Designing a minibinder for a DUF3793 domain-containing protein

A helix-borne tyrosine stood out in the binding site of this target, a DUF3793 domain-containing protein from Eubacteriales. It hydrogen-bonded to the backbone of the 64-residue starting minibinder and also lay against one of its phenylalanines.

Target sequence: MDSARERLERLLANHCAPVFCGQKTANLVAAPQELAPYLPEILMGSRICWVKLCGCRKYCHLLFYEKERMERYLAGEKHQDFLKAYGYEGGELSGKLQLLAERYERYQKRGGKFPHEIGLFLEYPLEDIEGFIVHQGRNALECGYWKVYGNVERAREVFRLYDGLRETLTAMVAAGFSLREGVAEAVWRMA

Starting binder: MRRYGVSPEDVDLELLAEIAPFAFASVLEEIDDFDDDDDEDLVELFERVLEEDEDLAEYWRRRR

Predicted structure:
């Protein structure tokens, strides 16, 4: 029987390796509510922030993100135009994340449309987000961490990077290392 | 369509919500009285979404 802390570390290694290893703006995970209290301990000293997007009785949906990387990604001119078309004003990232969380929860409770702009927060290429919308998620050129409608070779490179990080983190945690130790190993291997 | 051997602990709601939101929404509309706190309902939802999204199903099998 794993402790609650160990269960949370396995969950994060399995689903959030890219963001924890500094290679993605954010990852989204659905976590049992009883595991959330262990987040401050696990995240102590890290650059990773989190926000709750949605919750029900048993699960909460958590977005883990690296603030500076996300701010840089969202600052692109076309990305800002896209966000403005979805009703996001300029200003602080915290305000954008609050609006995203409101829309995400409304969708999860079946009261609204899917917030496609979440793809920018997750560092998906804009071309692929737009292609996904146009094709309603069908006829993807490649499927991995997102559905690809544009540059397949670039996407495959990113998918291989993310797979390698996940493999390293999950193996380290399974062997009894902390998530922090696994992240250090994964980062070292990229160098 | 064969079942994918999914257990409740294997269900990746992030993958469903991020990558297959249209299939996810479509399957939810077909299921009366879905309880997202019920592990068996979650497994059924995940497997049905995989049945509807062949690109996702292929990715899931590779990932294991």
């Amino acid at each position: 029987m794993d402790s609650a802390r160990e269960r949370l570390e396995r969950l994060l290694a399995n689903h959030c390796a890219p963001v924890f290893c500094g290679q993605k703006t954010a990852n989204l995970v659905a976590a049992p509510q009883e595991l959330a209290p262990y987040l401050p301990e696990i995240l102590m000293g890290s650059r990773i922030c989190w926000v709750k997007l949605c919750g029900c009785r048993k699960y909460c949906h958590l977005l883990f993100y690296e603030k500076e990387r996300m701010e840089r990604y969202l600052a692109g001119e076309k990305h800002q135009d896209f966000l403005k078309a979805y009703g996001y004003e300029g200003g602080e990232l915290s305000g954008k994340l609050q609006l995203l969380a409101e829309r995400y929860e409304r969708y999860q409770k079946r009261g609204g449309k899917f917030p496609h702009e979440i793809g920018l927060f997750l560092e998906y290429p804009l071309e692929d987000i737009e292609g996904f919308i146009v094709h309603q998620g069908r006829n993807a050129l490649e499927c991995g961490y997102w559905k690809v409608y544009g540059n397949v070779e670039r996407a495959r490179e990113v998918f291989r990077l993310y797979d390698g990080l996940r493999e390293t983190l999950t193996a380290m945690v399974a062997a009894g290392f902390s998530l922090r130790e696994g992240v250090a190993e994964a980062v070292w291997r990229m160098a | 369509m064969r079942r994918y051997g999914v257990s409740p602990e294997d269900v990746d709601l992030e993958l469903l919500a991020e990558i297959a939101p249209f299939a996810f929404a479509s399957v939810l509309e077909e299921i009366d009285d879905f309880d997202d706190d019920d592990d068996e309902d979650l497994v059924e939802l995940f497997e049905r979404v995989l049945e509807e999204d062949e690109d996702l199903a292929e990715y899931w099998r590779r990932r294991r």

All structures and binding outcomes here were computed predictions, and none was measured. Each step made substitutions in the current lead, the best binder up to that point.

1. The variant with F to R at position 22 and D to L at position 37 was predicted to bind on par with the starting design, which stayed the current lead. Binder R22 left target H116, F132 and Q136 and sat near the like-charged R138, while position 37 lost its salt bridge to target R57. A new bridge from binder E9 to target R10 may have helped compensate.

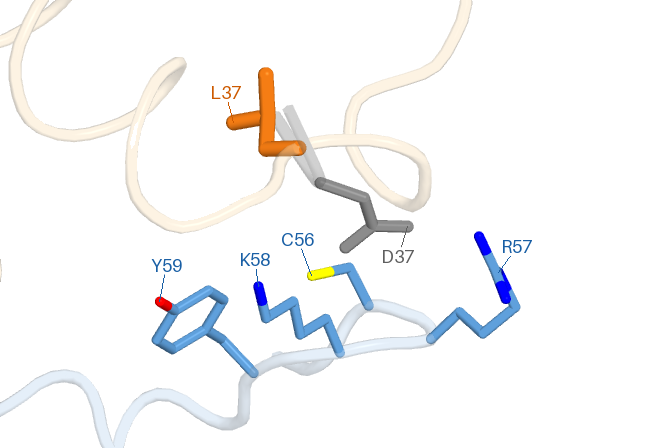
D to L at position 37, with the old side chain gray, the new one orange, and target C56, R57, K58 and Y59 blue. Only one of the repeated predictions is pictured each time, with dashes for its possible hydrogen bonds; the discussion ignores those that don't recur across predictions.

2. I judged E to F at position 14 with F to Q at position 34 neutral for predicted binding. Binder F14 traded a hydrogen bond to the backbone of target L28 for contact spanning H15, L28 and V29, perhaps an even exchange. Loop position 34 had hardly engaged the target anyway.

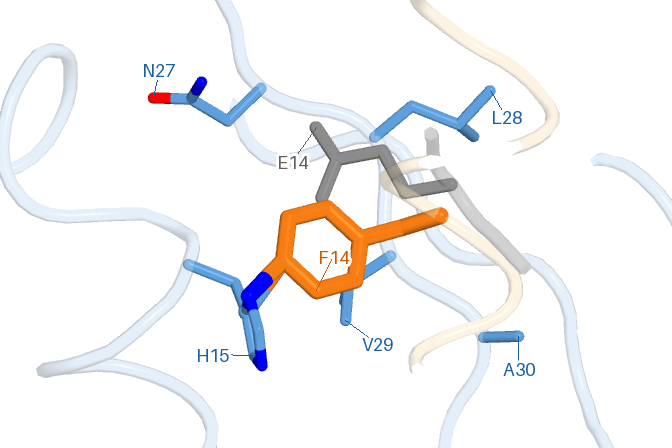
E to F at position 14, beside target H15, L28 and V29.

3. Against the current lead, F to L at position 34 with D to G at position 37 likely tied on modelled binding. Binder L34 found no lasting partner. G37 lost the bridge to target R57 but still bonded to K58 backbone to backbone, which requires no side chain.

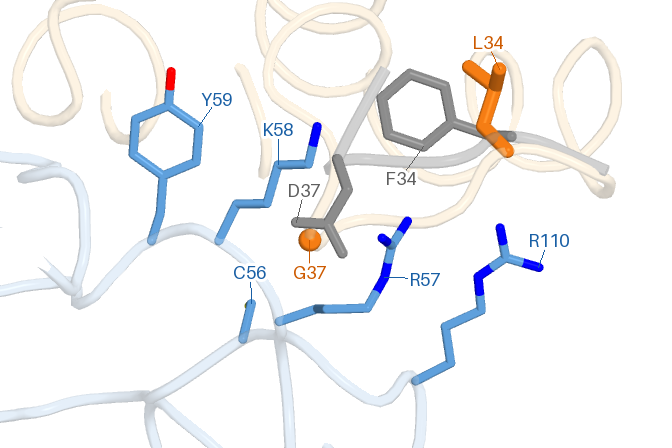
D to G at position 37 and F to L at position 34, with target R57, K58 and R110.

4. Under L to E at position 13 and D to E at position 36, predicted affinity held steady. Position 13, in the first helix, let go of target A30, suggesting that leucine had contributed little there. The longer acid at position 36 still rested against target C56.

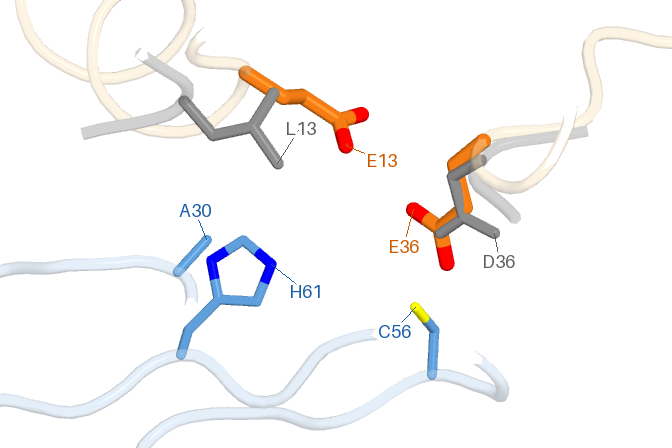
L to E at position 13 and D to E at position 36, with target A30, C56 and H61.

5. P to A at position 21 with W to Y at position 60 was computed to be a probable wash. In the second helix, binder A21 kept target F114 but lost F132 and the backbone hydrogen bond to Y107. Binder E18 and A20 took over those partners, which may explain the tie. Position 60 had no stable target contact either way.

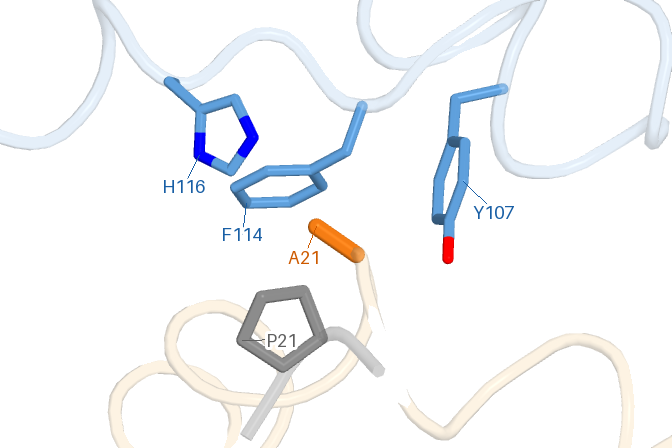
P to A at position 21, with the old binder laid onto the new pose beside target Y107, F114 and H116.

6. The variant with L to W at position 13 and D to L at position 37 was predicted to bind more strongly and became the current lead. Where leucine had met only target A30, binder W13 also reached target L28, H61 and Q108 and hydrogen-bonded to Y104. An indole offers both a broad nonpolar face and an NH donor, which plausibly suited this mixed surface. Binder L37 only grazed the target, while D35 and D36 took up target R57. The contacts pointed toward tryptophan, though it was never tested alone.

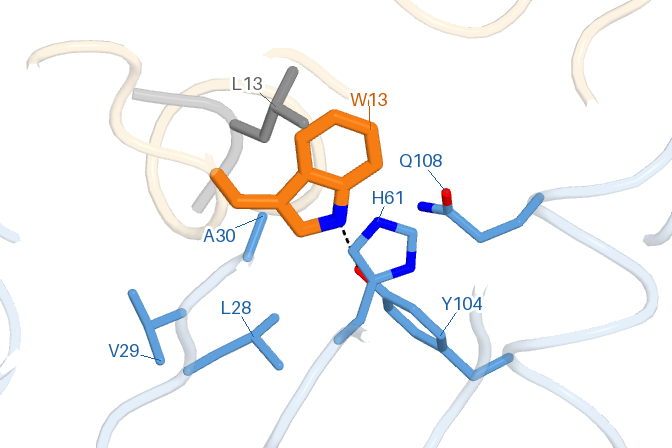
L to W at position 13, among target L28, A30, H61, Y104 and Q108.

7. I rated D to V at position 12 with E to W at position 18 neutral for modelled binding. Binder V12 stayed against target H15. W18 exchanged target L28, I118 and L122 for Y124, I129, F132 and W146 while keeping F114, apparently swapping one nonpolar patch for another.

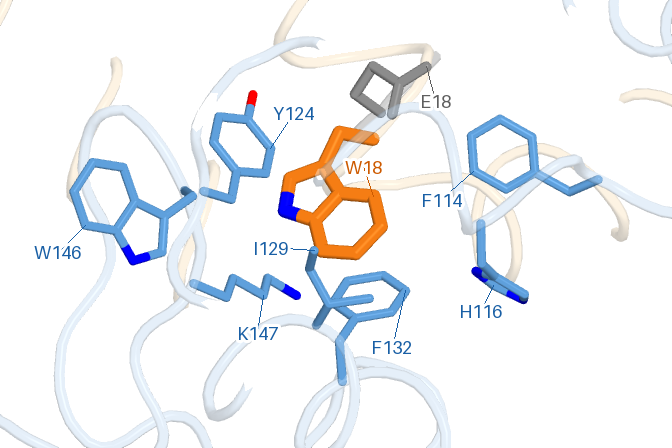
E to W at position 18, with target F114, Y124, I129, F132 and W146.

8. Against the current lead, A to M at position 17 with D to V at position 53 lost heavily on predicted binding. The backbone of binder A17 had hydrogen-bonded to target Y107, and binder D53 had formed a salt bridge with target K147. The variant could not be placed reliably, so its contacts were unknown. Crowding by methionine and loss of the charge pair were both possible causes.

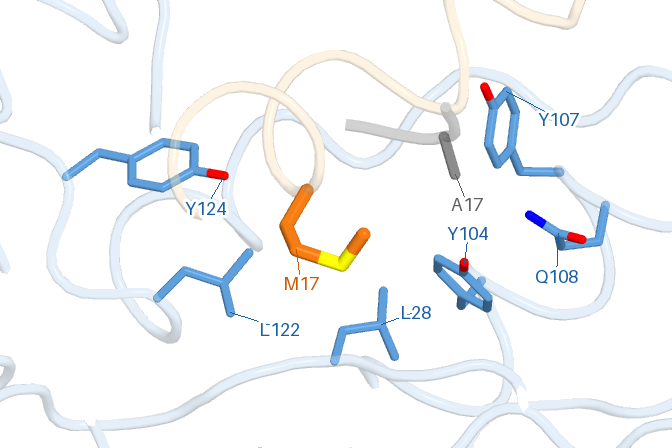
A to M at position 17, laid onto the earlier design's pose near target L28, Y104 and Y107.

9. With F to Y at position 24 and F to W at position 34, expected affinity stayed about level. Binder Y24 remained against target Y107 and hydrogen-bonded to Q108, while position 34 shifted from target H61 to Q108. Both positions stayed aromatic and seemed merely to rearrange their contacts.

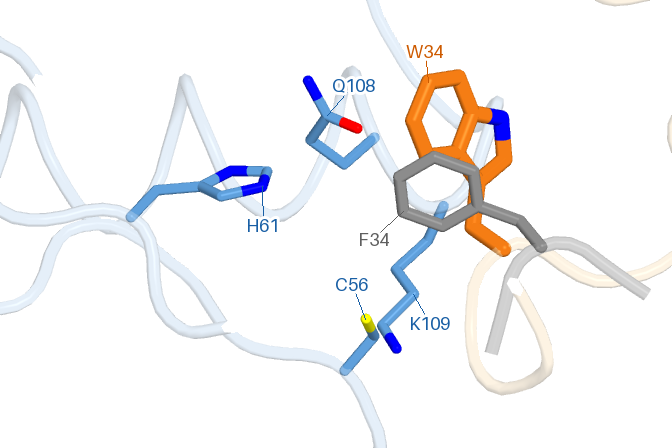
F to W at position 34, with target C56, H61, Q108 and K109.

10. F to L at position 24 was a probable wash in the prediction. The ring had leaned on target Y107 and Q108, whereas leucine only brushed Y107. This lone substitution suggested that the ring carried little of the interface.

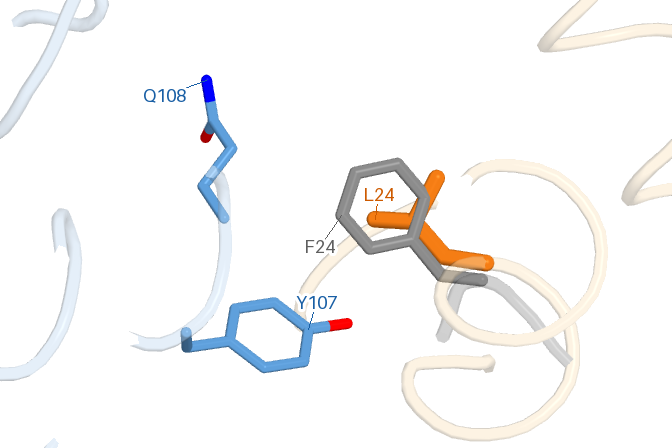
F to L at position 24, beside target Y107 and Q108.

11. The variant with I to V at position 19 and A to Q at position 25 was predicted to bind far more strongly and became the current lead. Binder V19 kept contact with target K147 but lost W146 and the backbone hydrogen bond to K147. Alanine at position 25 had made no lasting contact, whereas glutamine lay along target Y107 and hydrogen-bonded to the backbone of G112. Its reach and terminal amide offered a plausible explanation, but the gain belonged to the pair.

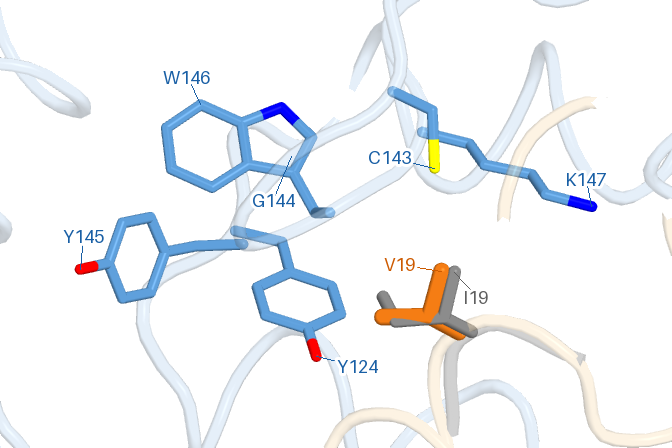
I to V at position 19, with target Y145, W146 and K147.

12. I counted R to D at position 63 a heavy loser for predicted binding. Binder R63, in the fourth helix, sat near the like-charged target R166, so an acid might have formed a salt bridge. Yet the much shorter aspartate found no stable partner. The contacts did not explain so large a loss.

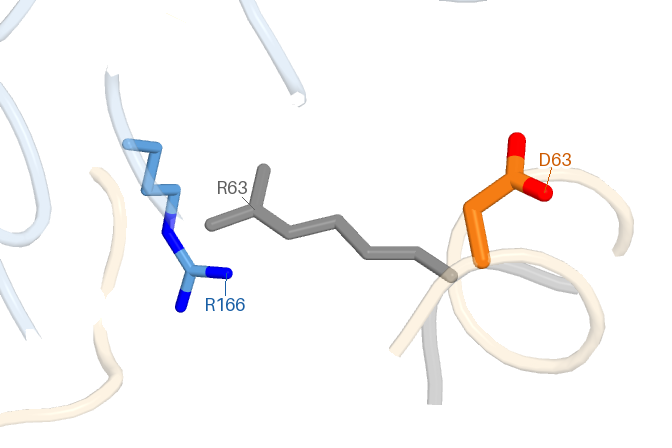
R to D at position 63, with target R166.

13. Against the current lead, D to W at position 36 likely tied on computed binding. This loop position gave up a salt bridge to target R57 and laid its ring against the same residue. Aromatic faces can pair favorably with arginine, so one interaction may have replaced the other.

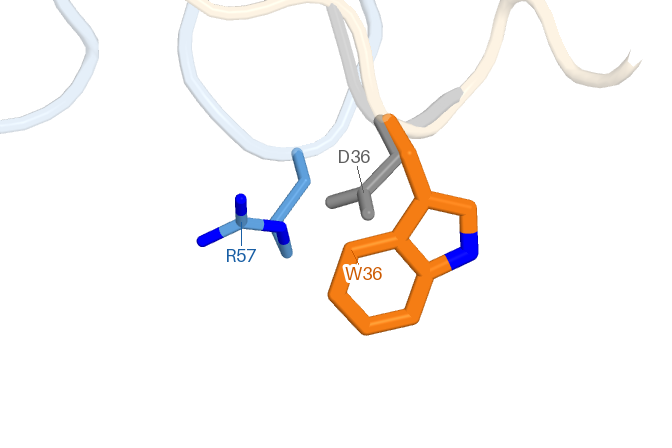
D to W at position 36, beside target R57.

14. Under E to K at position 18 and L to F at position 56, predicted affinity went down. Binder E18 had nestled among target L28, Y104, F114, I118 and L122, but lysine lay against Y124 and F132 instead. Binder Q25 also lost its hold on target Y107 and G112, while position 56 still only skimmed target C143. The charge reversal may have unsettled the interface, though it was not tested separately.

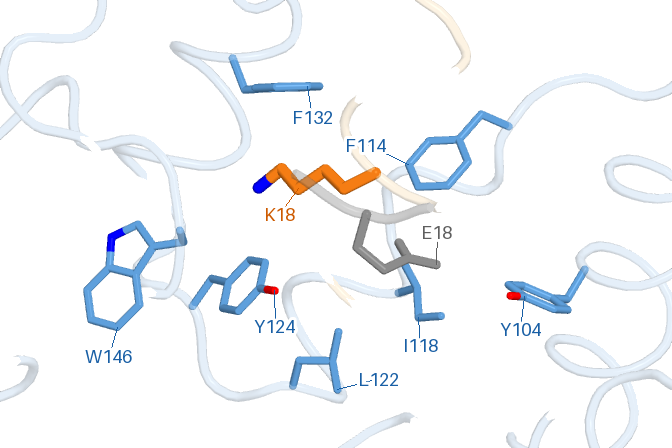
E to K at position 18, among target Y104, F114, I118, L122, Y124 and F132.

15. A to V at position 17 was computed to be a probable improvement and gave the new current lead. Alanine had offered a backbone hydrogen bond to target Y107, whereas valine pressed into target L28, Y104, F114 and I118. Binder E18 ceded target L28 and F114, and both it and binder E14 engaged target Y124. Valine alone earned the credit, probably because its compact, branched side chain filled a hydrophobic hollow.

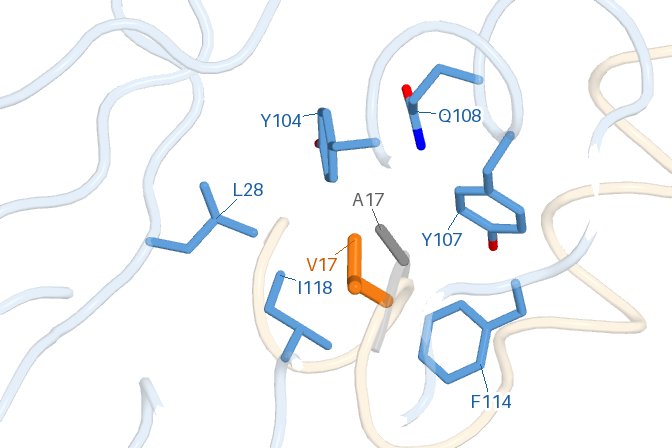
A to V at position 17, among target L28, Y104, F114 and I118.

16. The variant with V to Q at position 17 and P to V at position 21 was predicted to bind far more weakly than the current lead. Binder Q17 retained only target Y104, and V21 kept target F114 and F132 but lost Y107. A longer, polar side chain probably suited the hollow poorly, although losing proline could also have mattered.

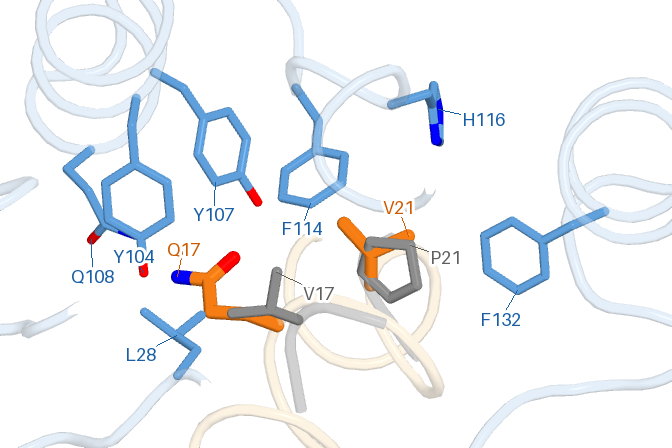
V to Q at position 17 and P to V at position 21, with target Y104, Y107, F114 and F132.

17. I called L to M at position 42 with D to T at position 55 a loser for predicted binding. Binder M42 still touched target Y59, and binder T55 still touched target C143 and K147, so these contacts did not explain the drop. Removing a negative charge beside K147 may have contributed, as may binder E18 parting from target W146.

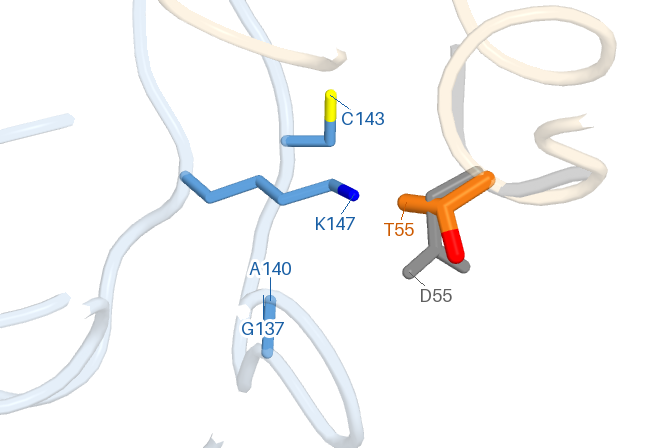
D to T at position 55, with target G137, A140, C143 and K147.

The best design came from step 15 and was predicted to bind far better than the start, with a confidently modelled interface. It carried W13, V17, V19, Q25 and L37.

Final binder: MRRYGVSPEDVDWELLVEVAPFAFQSVLEEIDDFDDLDDEDLVELFERVLEEDEDLAEYWRRRR

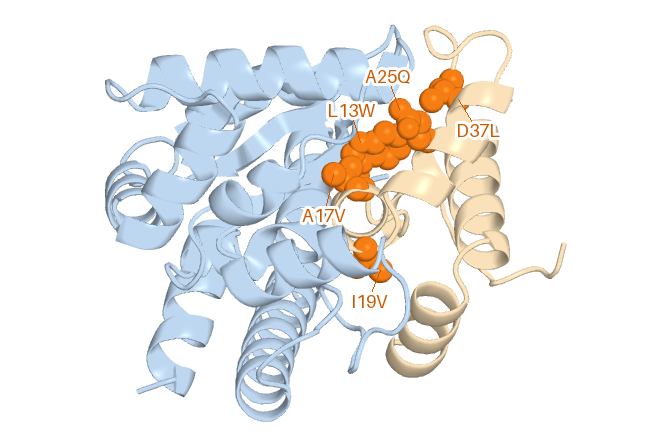
The whole final complex, with the target pale blue, the binder pale orange and side chains that differ from the start as orange spheres.

The predictions favored an interface carried by the binder's first two helices. Position 13 did best with a large aromatic able to hydrogen-bond to target Y104, and position 17 with a compact hydrophobe among target L28, Y104, F114 and I118. They also favored glutamine at position 25, reaching target Y107 and G112, together with valine at position 19 beside target K147. Binder positions 24, 34, 36 and 37 tolerated varied side chains.

The predictions argued most directly against replacing binder R63 with aspartate. On evidence from paired substitutions only, they also disfavored long or polar residues at position 17, lysine at position 18, and removal of the acids at positions 53 and 55 next to target K147.